Student: The target is an SMI1/KNR4 family protein from Corynebacterium.

Its sequence: MLTPENFDRNEGVILTPYEFSDEQIAQATEGLPEWLPSEYKQFFKNFGDFKAPGFTLYSPLYSPQEMYFIRTGYRRFQEIFPPLTSDPENWIPIGHYDGFSYAAYHLMDSGQVEIGSYDFESDAYFNGPFSTLEDWINSYAK

The starting minibinder: GKFPKPRNYSEEEQEELFRLMRERAERLFRILYERQGKDDPEYARRAREVLDEIVEHNKEEVKSGRYVPR

Predicted starting complex, target first:
Amino acid sequence: MLTPENFDRNEGVILTPYEFSDEQIAQATEGLPEWLPSEYKQFFKNFGDFKAPGFTLYSPLYSPQEMYFIRTGYRRFQEIFPPLTSDPENWIPIGHYDGFSYAAYHLMDSGQVEIGSYDFESDAYFNGPFSTLEDWINSYAK
Amino acid sequence: GKFPKPRNYSEEEQEELFRLMRERAERLFRILYERQGKDDPEYARRAREVLDEIVEHNKEEVKSGRYVPR
Repeated sequence: MLTPENFDRNEGVILTPYEFSDEQIAQATEGLPEWLPSEYKQFFKNFGDFKAPGFTLYSPLYSPQEMYFIRTGYRRFQEIFPPLTSDPENWIPIGHYDGFSYAAYHLMDSGQVEIGSYDFESDAYFNGPFSTLEDWINSYAK
Repeated sequence: GKFPKPRNYSEEEQEELFRLMRERAERLFRILYERQGKDDPEYARRAREVLDEIVEHNKEEVKSGRYVPR
């Protein structure tokens, strides 16, 4: 499990302690696919934000009208970006770099879920893939 | 570290970043338009709006020193 004590961060990488209620997390993730890994909701029981160079995490910290609120970011992605992928229902973005590339969970044909930083223009990972959110976060640590 | 830090950009650097952002947004819009927007005008309008909002947000991040190119 991630904790501030377990995170050896690179410059510009910040993991912020915070505890959201179950109700806040449920509201923020309403409408996301049921295959969403439980680790994602668990993250927000211990952390409010993760900052990395050029990256903004979707979070319950924002108002529901803001593009960085979790379900709003997901809904926006699913309304506009499906033509960029053959399997749009198998992607859950968790944040974006420039709005054209994302950190995202991807449900594979095998049933396994991977996570990484993906550019939908070039159709490639530029960081990852990884098996867990913790592995992805730790890829920014030393 | 290995990762670039947020920083203030010169006026010349800002304009180059803005140009690159617009070029990328235009490339993505052309793909979205060809694959769906040409047959769905409301989608095309919304896709353009979303891409424009993203570009304007990124410009603000550049101006405020928070933007980091990946």

All structures and binding effects here are predicted by computer, not measured in a laboratory.

The first round swaps Leu32Ile and Glu53Met in the binder. Leu32 rests on target Pro83 and Leu84, and Glu53 forms a salt bridge with target Arg76. What happens?

Tutor: Predicted binding is about the same, so the starting design remains the current lead. Ile32 keeps only Leu84, and Met53 finds no steady partner. That salt bridge seems dispensable here.

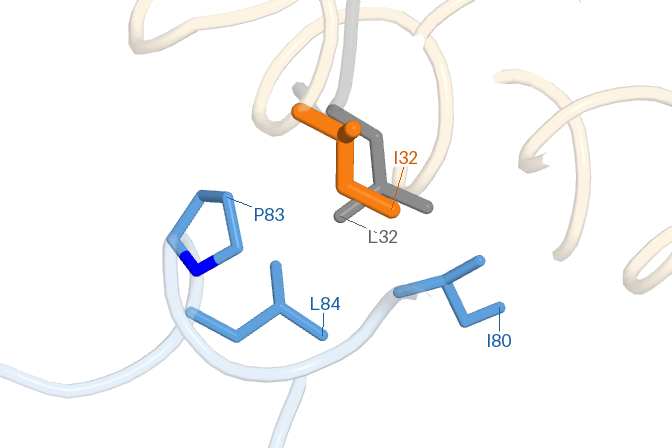
Leu32Ile near target Ile80, Pro83 and Leu84, with the old side chain gray, the new one orange and target residues blue. Here and below, any dashes link polar atoms that lie close in one sampled model; some don't hold up in repeat predictions, and the text doesn't count them.

Student: What about Gln36Phe? This binder loop residue lies against target Pro83.

Tutor: The swap is predicted to weaken binding and is dropped. Phe36 still touches Pro83, so the contacts don't explain the loss. A bulky ring may suit this loop poorly.

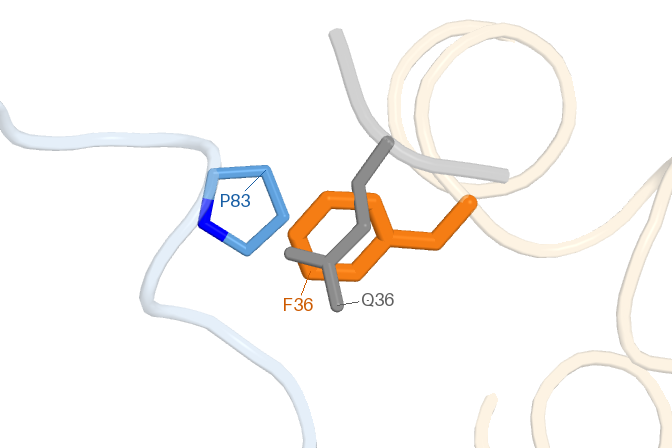
Gln36Phe beside target Pro83.

Student: Next come Arg24Tyr and Arg46Met. Arg24, in the binder's first helix, forms salt bridges with target Asp98, Asp119 and Glu121 and touches Phe100. Arg46, in its second helix, pairs with target Glu79 and touches Ile80.

Tutor: Together they are predicted to weaken binding, and neither is kept. Tyr24 lies against target Asp98 and Gly99, while Met46 retains only Ile80. Neutral side chains cannot replace salt bridges, which probably accounts for the loss, though each swap's share is unknown.

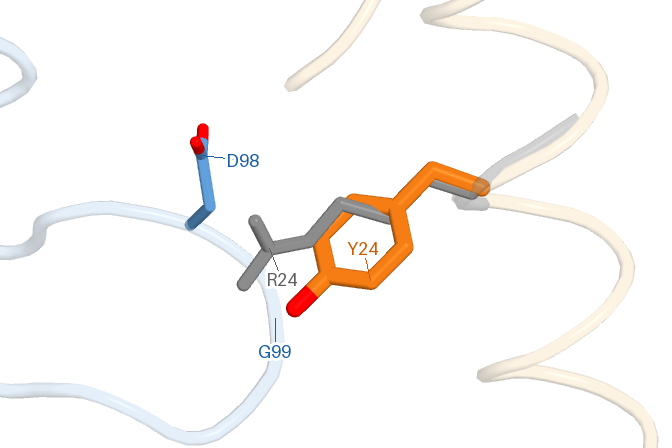
Arg24Tyr near target Asp98 and Gly99, with the old binder laid onto the new pose.

Student: And Val68Asn, where the binder's tail meets target Pro53?

Tutor: Binding is predicted to change little, and the lead stays. Asn68 only grazes target Pro53 and Gly54, suggesting that the valine's hydrophobic contact contributes little.

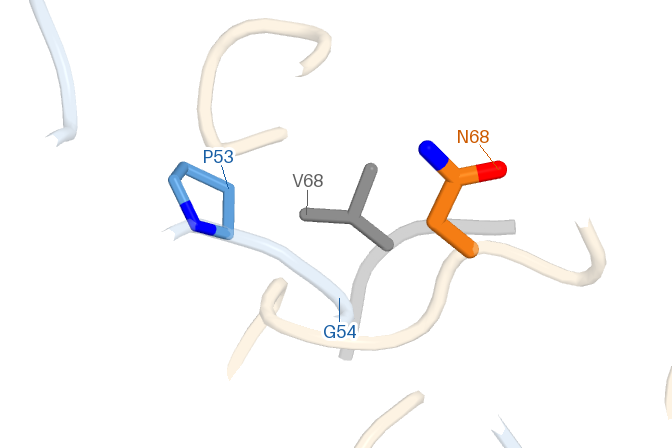
Val68Asn near target Pro53 and Gly54.

Student: How do His57Arg and Arg70Gln fare? Binder His57 touches and hydrogen-bonds to target Tyr68. Arg70, the binder's last residue, pairs with target Asp119 and touches Phe126.

Tutor: The pair is predicted to strengthen binding and becomes the current lead. Arg57 now lies against target Met67, and Gln70 against Tyr97 and Asp98. Binder Arg24 already pairs with Asp119, so another arginine there may be redundant, but either swap could be responsible.

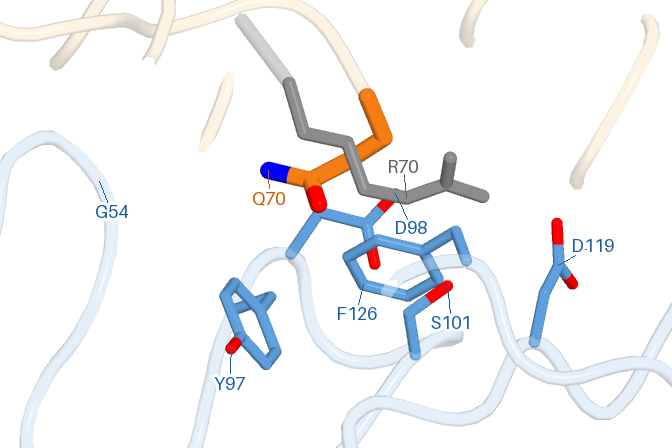
Arg70Gln among target Tyr97, Asp98, Asp119 and Phe126.

Student: Then Lys2Ser with Ala25Trp? Lys2, near the binder's start, brushes target Ser139, and Ala25, in the first helix, brushes target Phe100.

Tutor: These are predicted to weaken binding greatly, so both are discarded. Neither new residue holds a steady contact, and binder Arg24 loses its links to target Phe100, Ser101 and Asp119. A large tryptophan might displace its neighbor, although the serine's part cannot be separated.

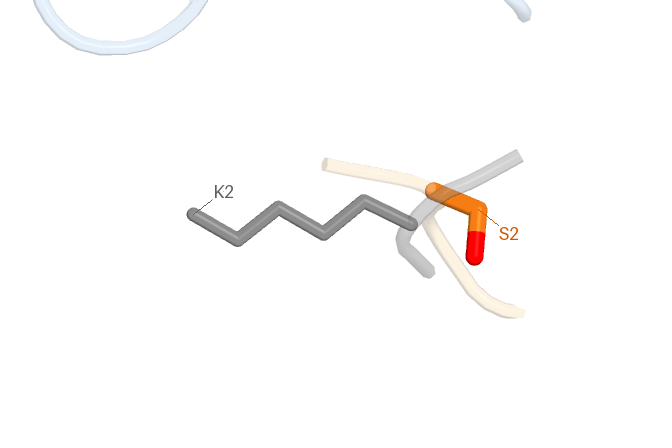
Lys2Ser, with the old binder laid onto the new pose and no target residue close enough to draw.

Student: What of Leu28Lys and Gln36Ile? Leu28, in the first helix, sits against target Leu84, Phe100 and Glu121, and Gln36 against target Pro83.

Tutor: They are predicted to weaken binding sharply, and the lead is unchanged. Lys28 keeps Phe100 and forms a salt bridge with Glu121 but loses Leu84, while Ile36 stays on Pro83. The binder shifts, and its Lys5 separates from target Glu11. Putting a charge on a hydrophobic patch is a plausible cause, though Ile36 may contribute.

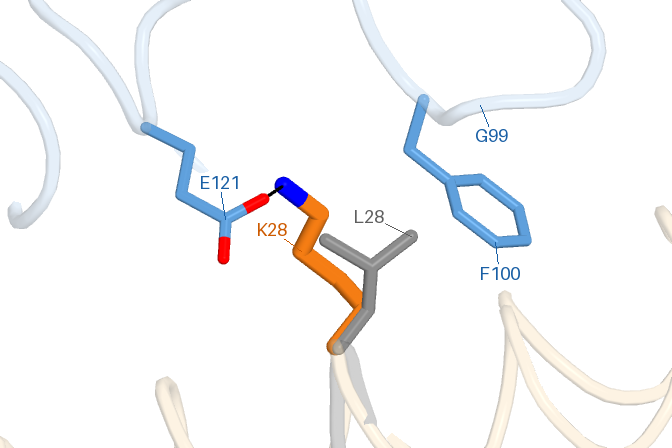
Leu28Lys near target Gly99, Phe100 and Glu121, with the old binder laid onto the new pose.

Student: Now Leu32Ile returns with Gln36Ala. Both old residues touch target Pro83, and Leu32 also reaches Leu84.

Tutor: Predicted binding holds roughly level, so neither is adopted. Ile32 contacts target Ile80 and Leu84, and Ala36 still reaches Pro83. Binder Tyr43 gains contacts as Arg46 loses some. Position 36 apparently needs neither glutamine's length nor its amide.

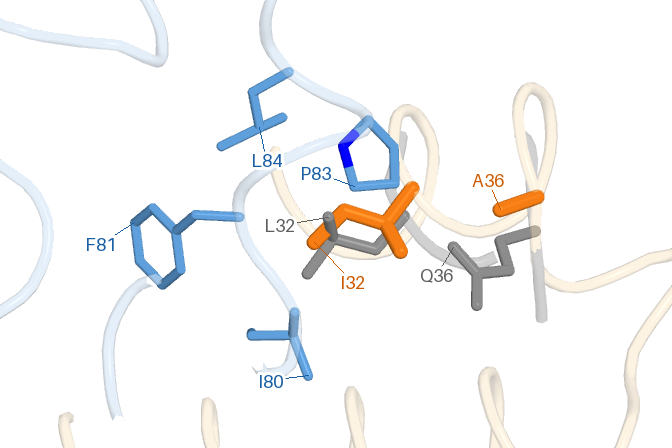
Leu32Ile and Gln36Ala near target Ile80, Phe81, Pro83 and Leu84.

Student: What does Leu28Ile do alone, at the spot touching target Leu84, Phe100 and Glu121?

Tutor: It is predicted to strengthen binding and joins the current lead. Ile28 has the same partners, so the contacts offer no explanation. Isoleucine stays hydrophobic but branches nearer the backbone, perhaps fitting this surface more closely.

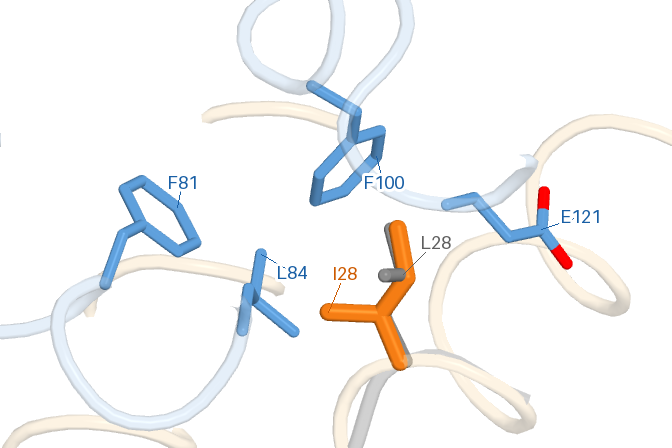
Leu28Ile among target Phe81, Leu84, Phe100 and Glu121.

Student: And Lys63Arg, in the second helix, where the lysine has no steady target contact?

Tutor: No real change in binding is predicted, and Lys63 stays. Arg63 also lacks a partner, although binder Arg57 picks up a hydrogen bond to target Tyr68. Keeping the same charge away from the interface probably matters little.

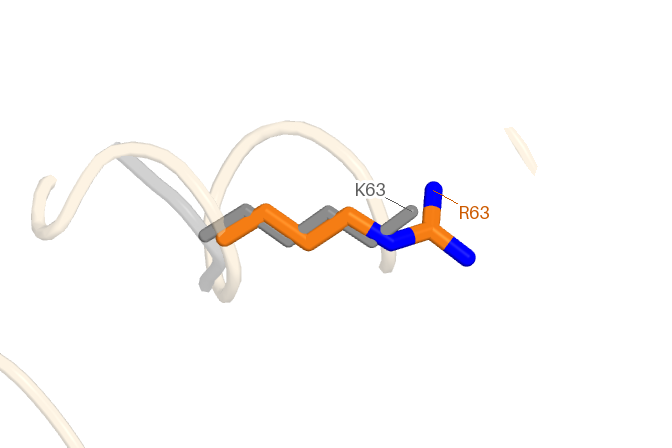
Lys63Arg, with no target residue close enough to draw.

Student: The next round pairs Met21Ile with Val50Met. Met21, in the first helix, has no steady target contact, while Val50, in the second, touches target Ile80.

Tutor: This combination is predicted to strengthen binding, making it the current lead. Ile21 remains out of contact, but Met50 spans target Arg76, Ile80 and Phe81. Binder Gln70 also gains a hydrogen bond to target Ser101, while Arg46 packs less. Methionine's long, flexible side chain plausibly covers more hydrophobic surface, though an indirect effect of Ile21 is possible.

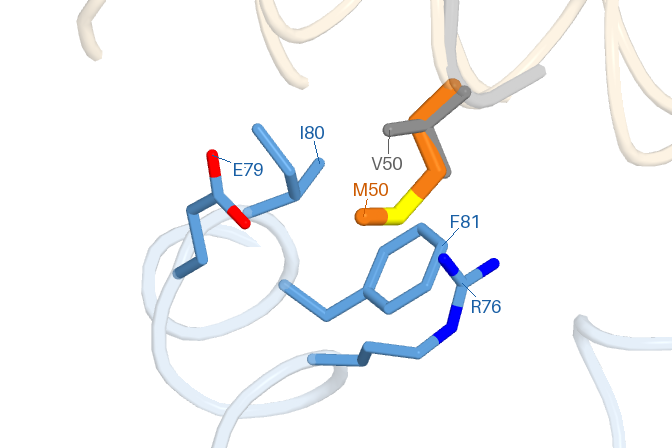
Val50Met among target Arg76, Glu79, Ile80 and Phe81.

Student: What about Ile54Lys and Arg57Thr, further along that helix? Ile54 touches target Phe81, Gly99 and Phe100. Arg57 lies against target Met67, close to the similarly charged Arg76.

Tutor: The two are predicted to weaken binding and are set aside. Lys54 keeps those neighbors and hydrogen-bonds to Gly99's backbone, but Thr57 has no steady contact, and binder Met50 loses Phe81. Placing a charge by the aromatic rings, or giving up Met67, may outweigh any relief from repulsion.

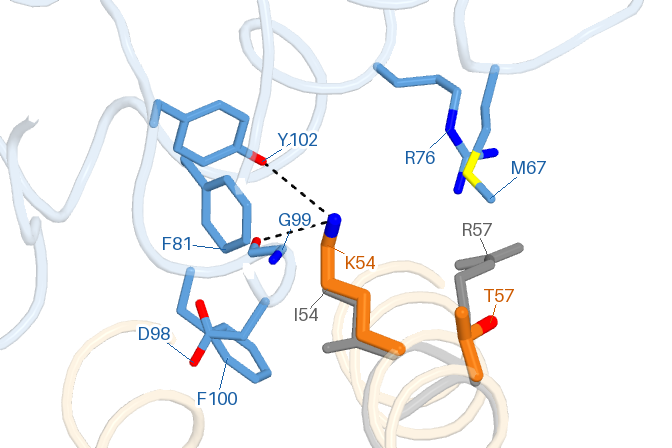
Ile54Lys and Arg57Thr near target Met67, Arg76, Phe81, Gly99 and Phe100.

Student: Then Lys5Gly and Asn58Lys? Binder Lys5 pairs with target Glu11, and Asn58, in the second helix, hydrogen-bonds to the backbone of target Asp98.

Tutor: They are predicted to weaken binding substantially, so the lead stands. Gly5 loses the salt bridge. Lys58 touches Asp98 but bonds to target Tyr97's backbone instead, and binder Ile54 comes off target Phe81 and Phe100. Either the lost charge pair or the disturbed packing could be costly.

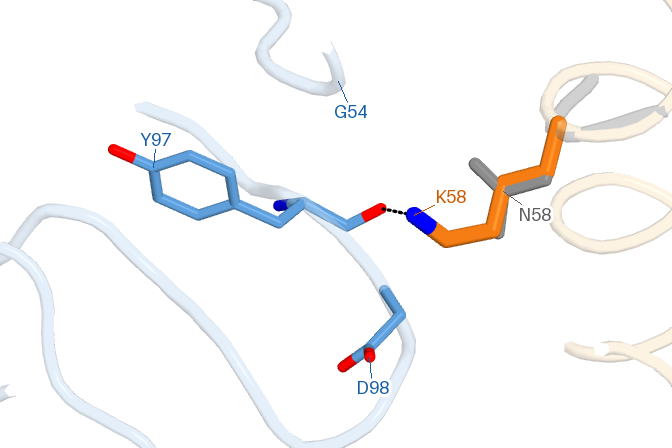
Asn58Lys near target Gly54, Tyr97 and Asp98, with the old binder laid onto the new pose.

Student: Arg24Tyr appears again, with Arg57Lys. Arg24 engages target Asp98, Asp119 and Glu121, plus Phe100 and Ser101, while Arg57 rests on target Met67.

Tutor: The pair is predicted to weaken binding severely and is not carried forward. The binder moves, leaving Tyr24 without a steady partner. Lys57 touches target Tyr68 and hydrogen-bonds to Thr56, but sits near the target's positive Lys51. Both rounds with Tyr24 lose ground, suggesting that the arginine anchors the pose, though neither isolates it.

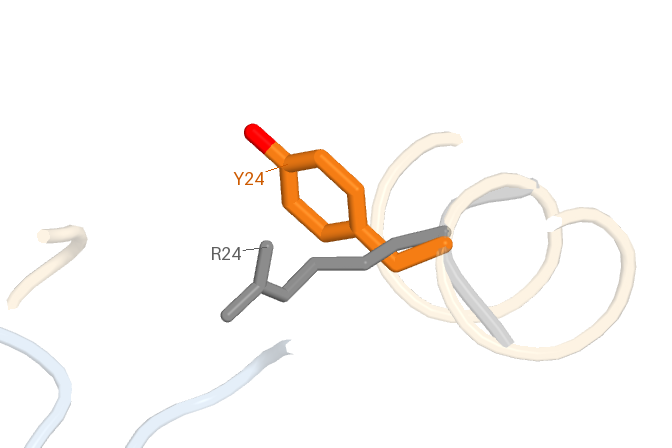
Arg24Tyr, with the old binder laid onto the new pose and no target residue close enough to draw.

Student: How about Ile31Val, in the first helix, against target Leu84?

Tutor: It leaves predicted binding much as it is, and the lead keeps Ile31. Val31 still reaches Leu84, so the extra carbon seems unnecessary.

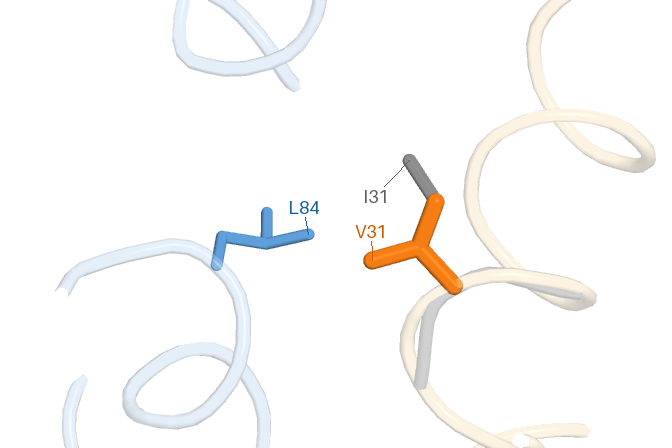
Ile31Val beside target Leu84.

Student: And Leu32Ile with Arg35Ala? Leu32 now touches target Phe81, Pro83 and Leu84. Arg35, late in the first helix, lies on Pro83 and hydrogen-bonds to its backbone.

Tutor: These swaps are predicted to weaken binding, and both are left behind. Ala35 loses the hydrogen bond and hardly reaches Pro83. Ile32 keeps Pro83 and Leu84, but target Phe81 loses contact with binder positions 32, 50 and 54. Earlier pairs containing Ile32 were neutral, which points toward Ala35, although the lead has changed since.

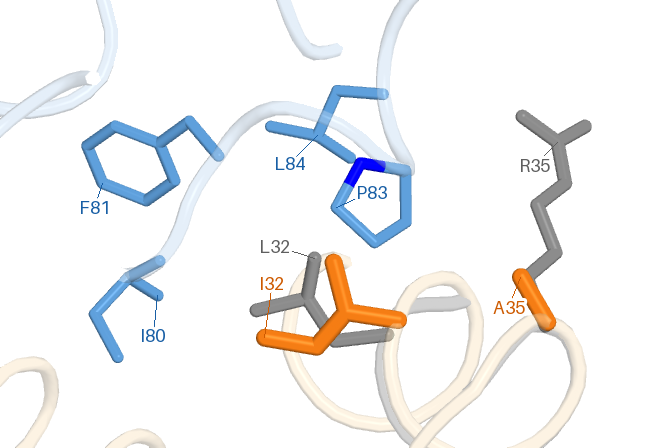
Leu32Ile and Arg35Ala near target Ile80, Phe81, Pro83 and Leu84.

Student: What happens with Arg24Ala and Met50Arg? Arg24 holds the target's acidic cluster, and Met50 covers target Arg76, Ile80 and Phe81.

Tutor: They are predicted to weaken binding greatly, and the lead is retained. No reliable bound arrangement emerges, so new contacts cannot be described. Alanine cannot form salt bridges, and Arg50 would bring positive charge beside Arg76 and hydrophobic residues. Either might destabilize the complex.

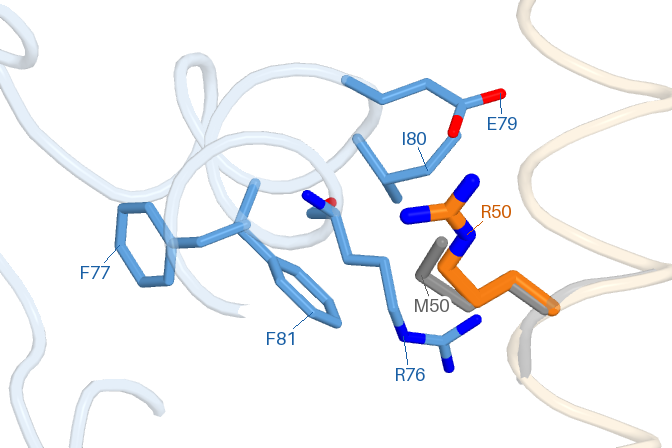
Met50Arg near target Arg76, Ile80 and Phe81, with the variant laid onto the earlier design's pose.

Student: And Ile31Leu, again at the contact with target Leu84?

Tutor: Predicted binding is essentially unchanged, so Ile31 stays. Leu31 touches Leu84 too. With valine also tolerated, this position seems indifferent to the exact shape of a modest hydrophobic side chain.

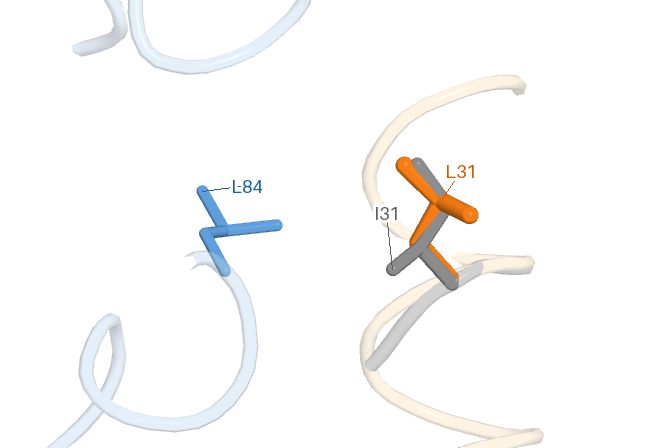
Ile31Leu beside target Leu84.

Student: Which design is best overall?

Tutor: The current lead, carrying Met21Ile, Leu28Ile, Val50Met, His57Arg and Arg70Gln. It is predicted to bind far more strongly than the start, with a confidently modelled interface.

Its sequence: GKFPKPRNYSEEEQEELFRLIRERAERIFRILYERQGKDDPEYARRAREMLDEIVERNKEEVKSGRYVPQ

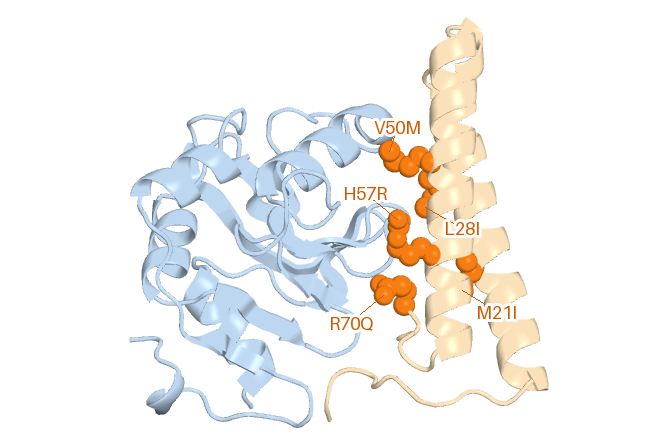
The whole final complex, with the target pale blue, the binder pale orange and side chains that differ from the start as orange spheres.

Student: So what does this target want from a binder?

Tutor: The predictions favor hydrophobic cover over target Ile80, Phe81, Leu84 and Phe100, supplied by binder Ile28, Leu32, Met50, Leu51 and Ile54. Isoleucine over leucine at 28 is the only gain traced to a single swap.

They also favor Arg24 facing the target's acidic Asp98, Asp119 and Glu121. Around these regions, the best design has binder Arg35 and Asn58 bonding to the target backbone, Lys5 pairing with target Glu11, Arg57 on target Met67 and Gln70 by target Ser101. The evidence for each comes from paired swaps. Binder positions 31, 53, 63 and 68 appear tolerant of the changes tried.

The predictions argue against phenylalanine at binder position 36 and, less directly, against removing Arg24, placing tryptophan at 25, or putting positive charges at 28, 50 or 54, even when they bring a new salt bridge or hydrogen bond.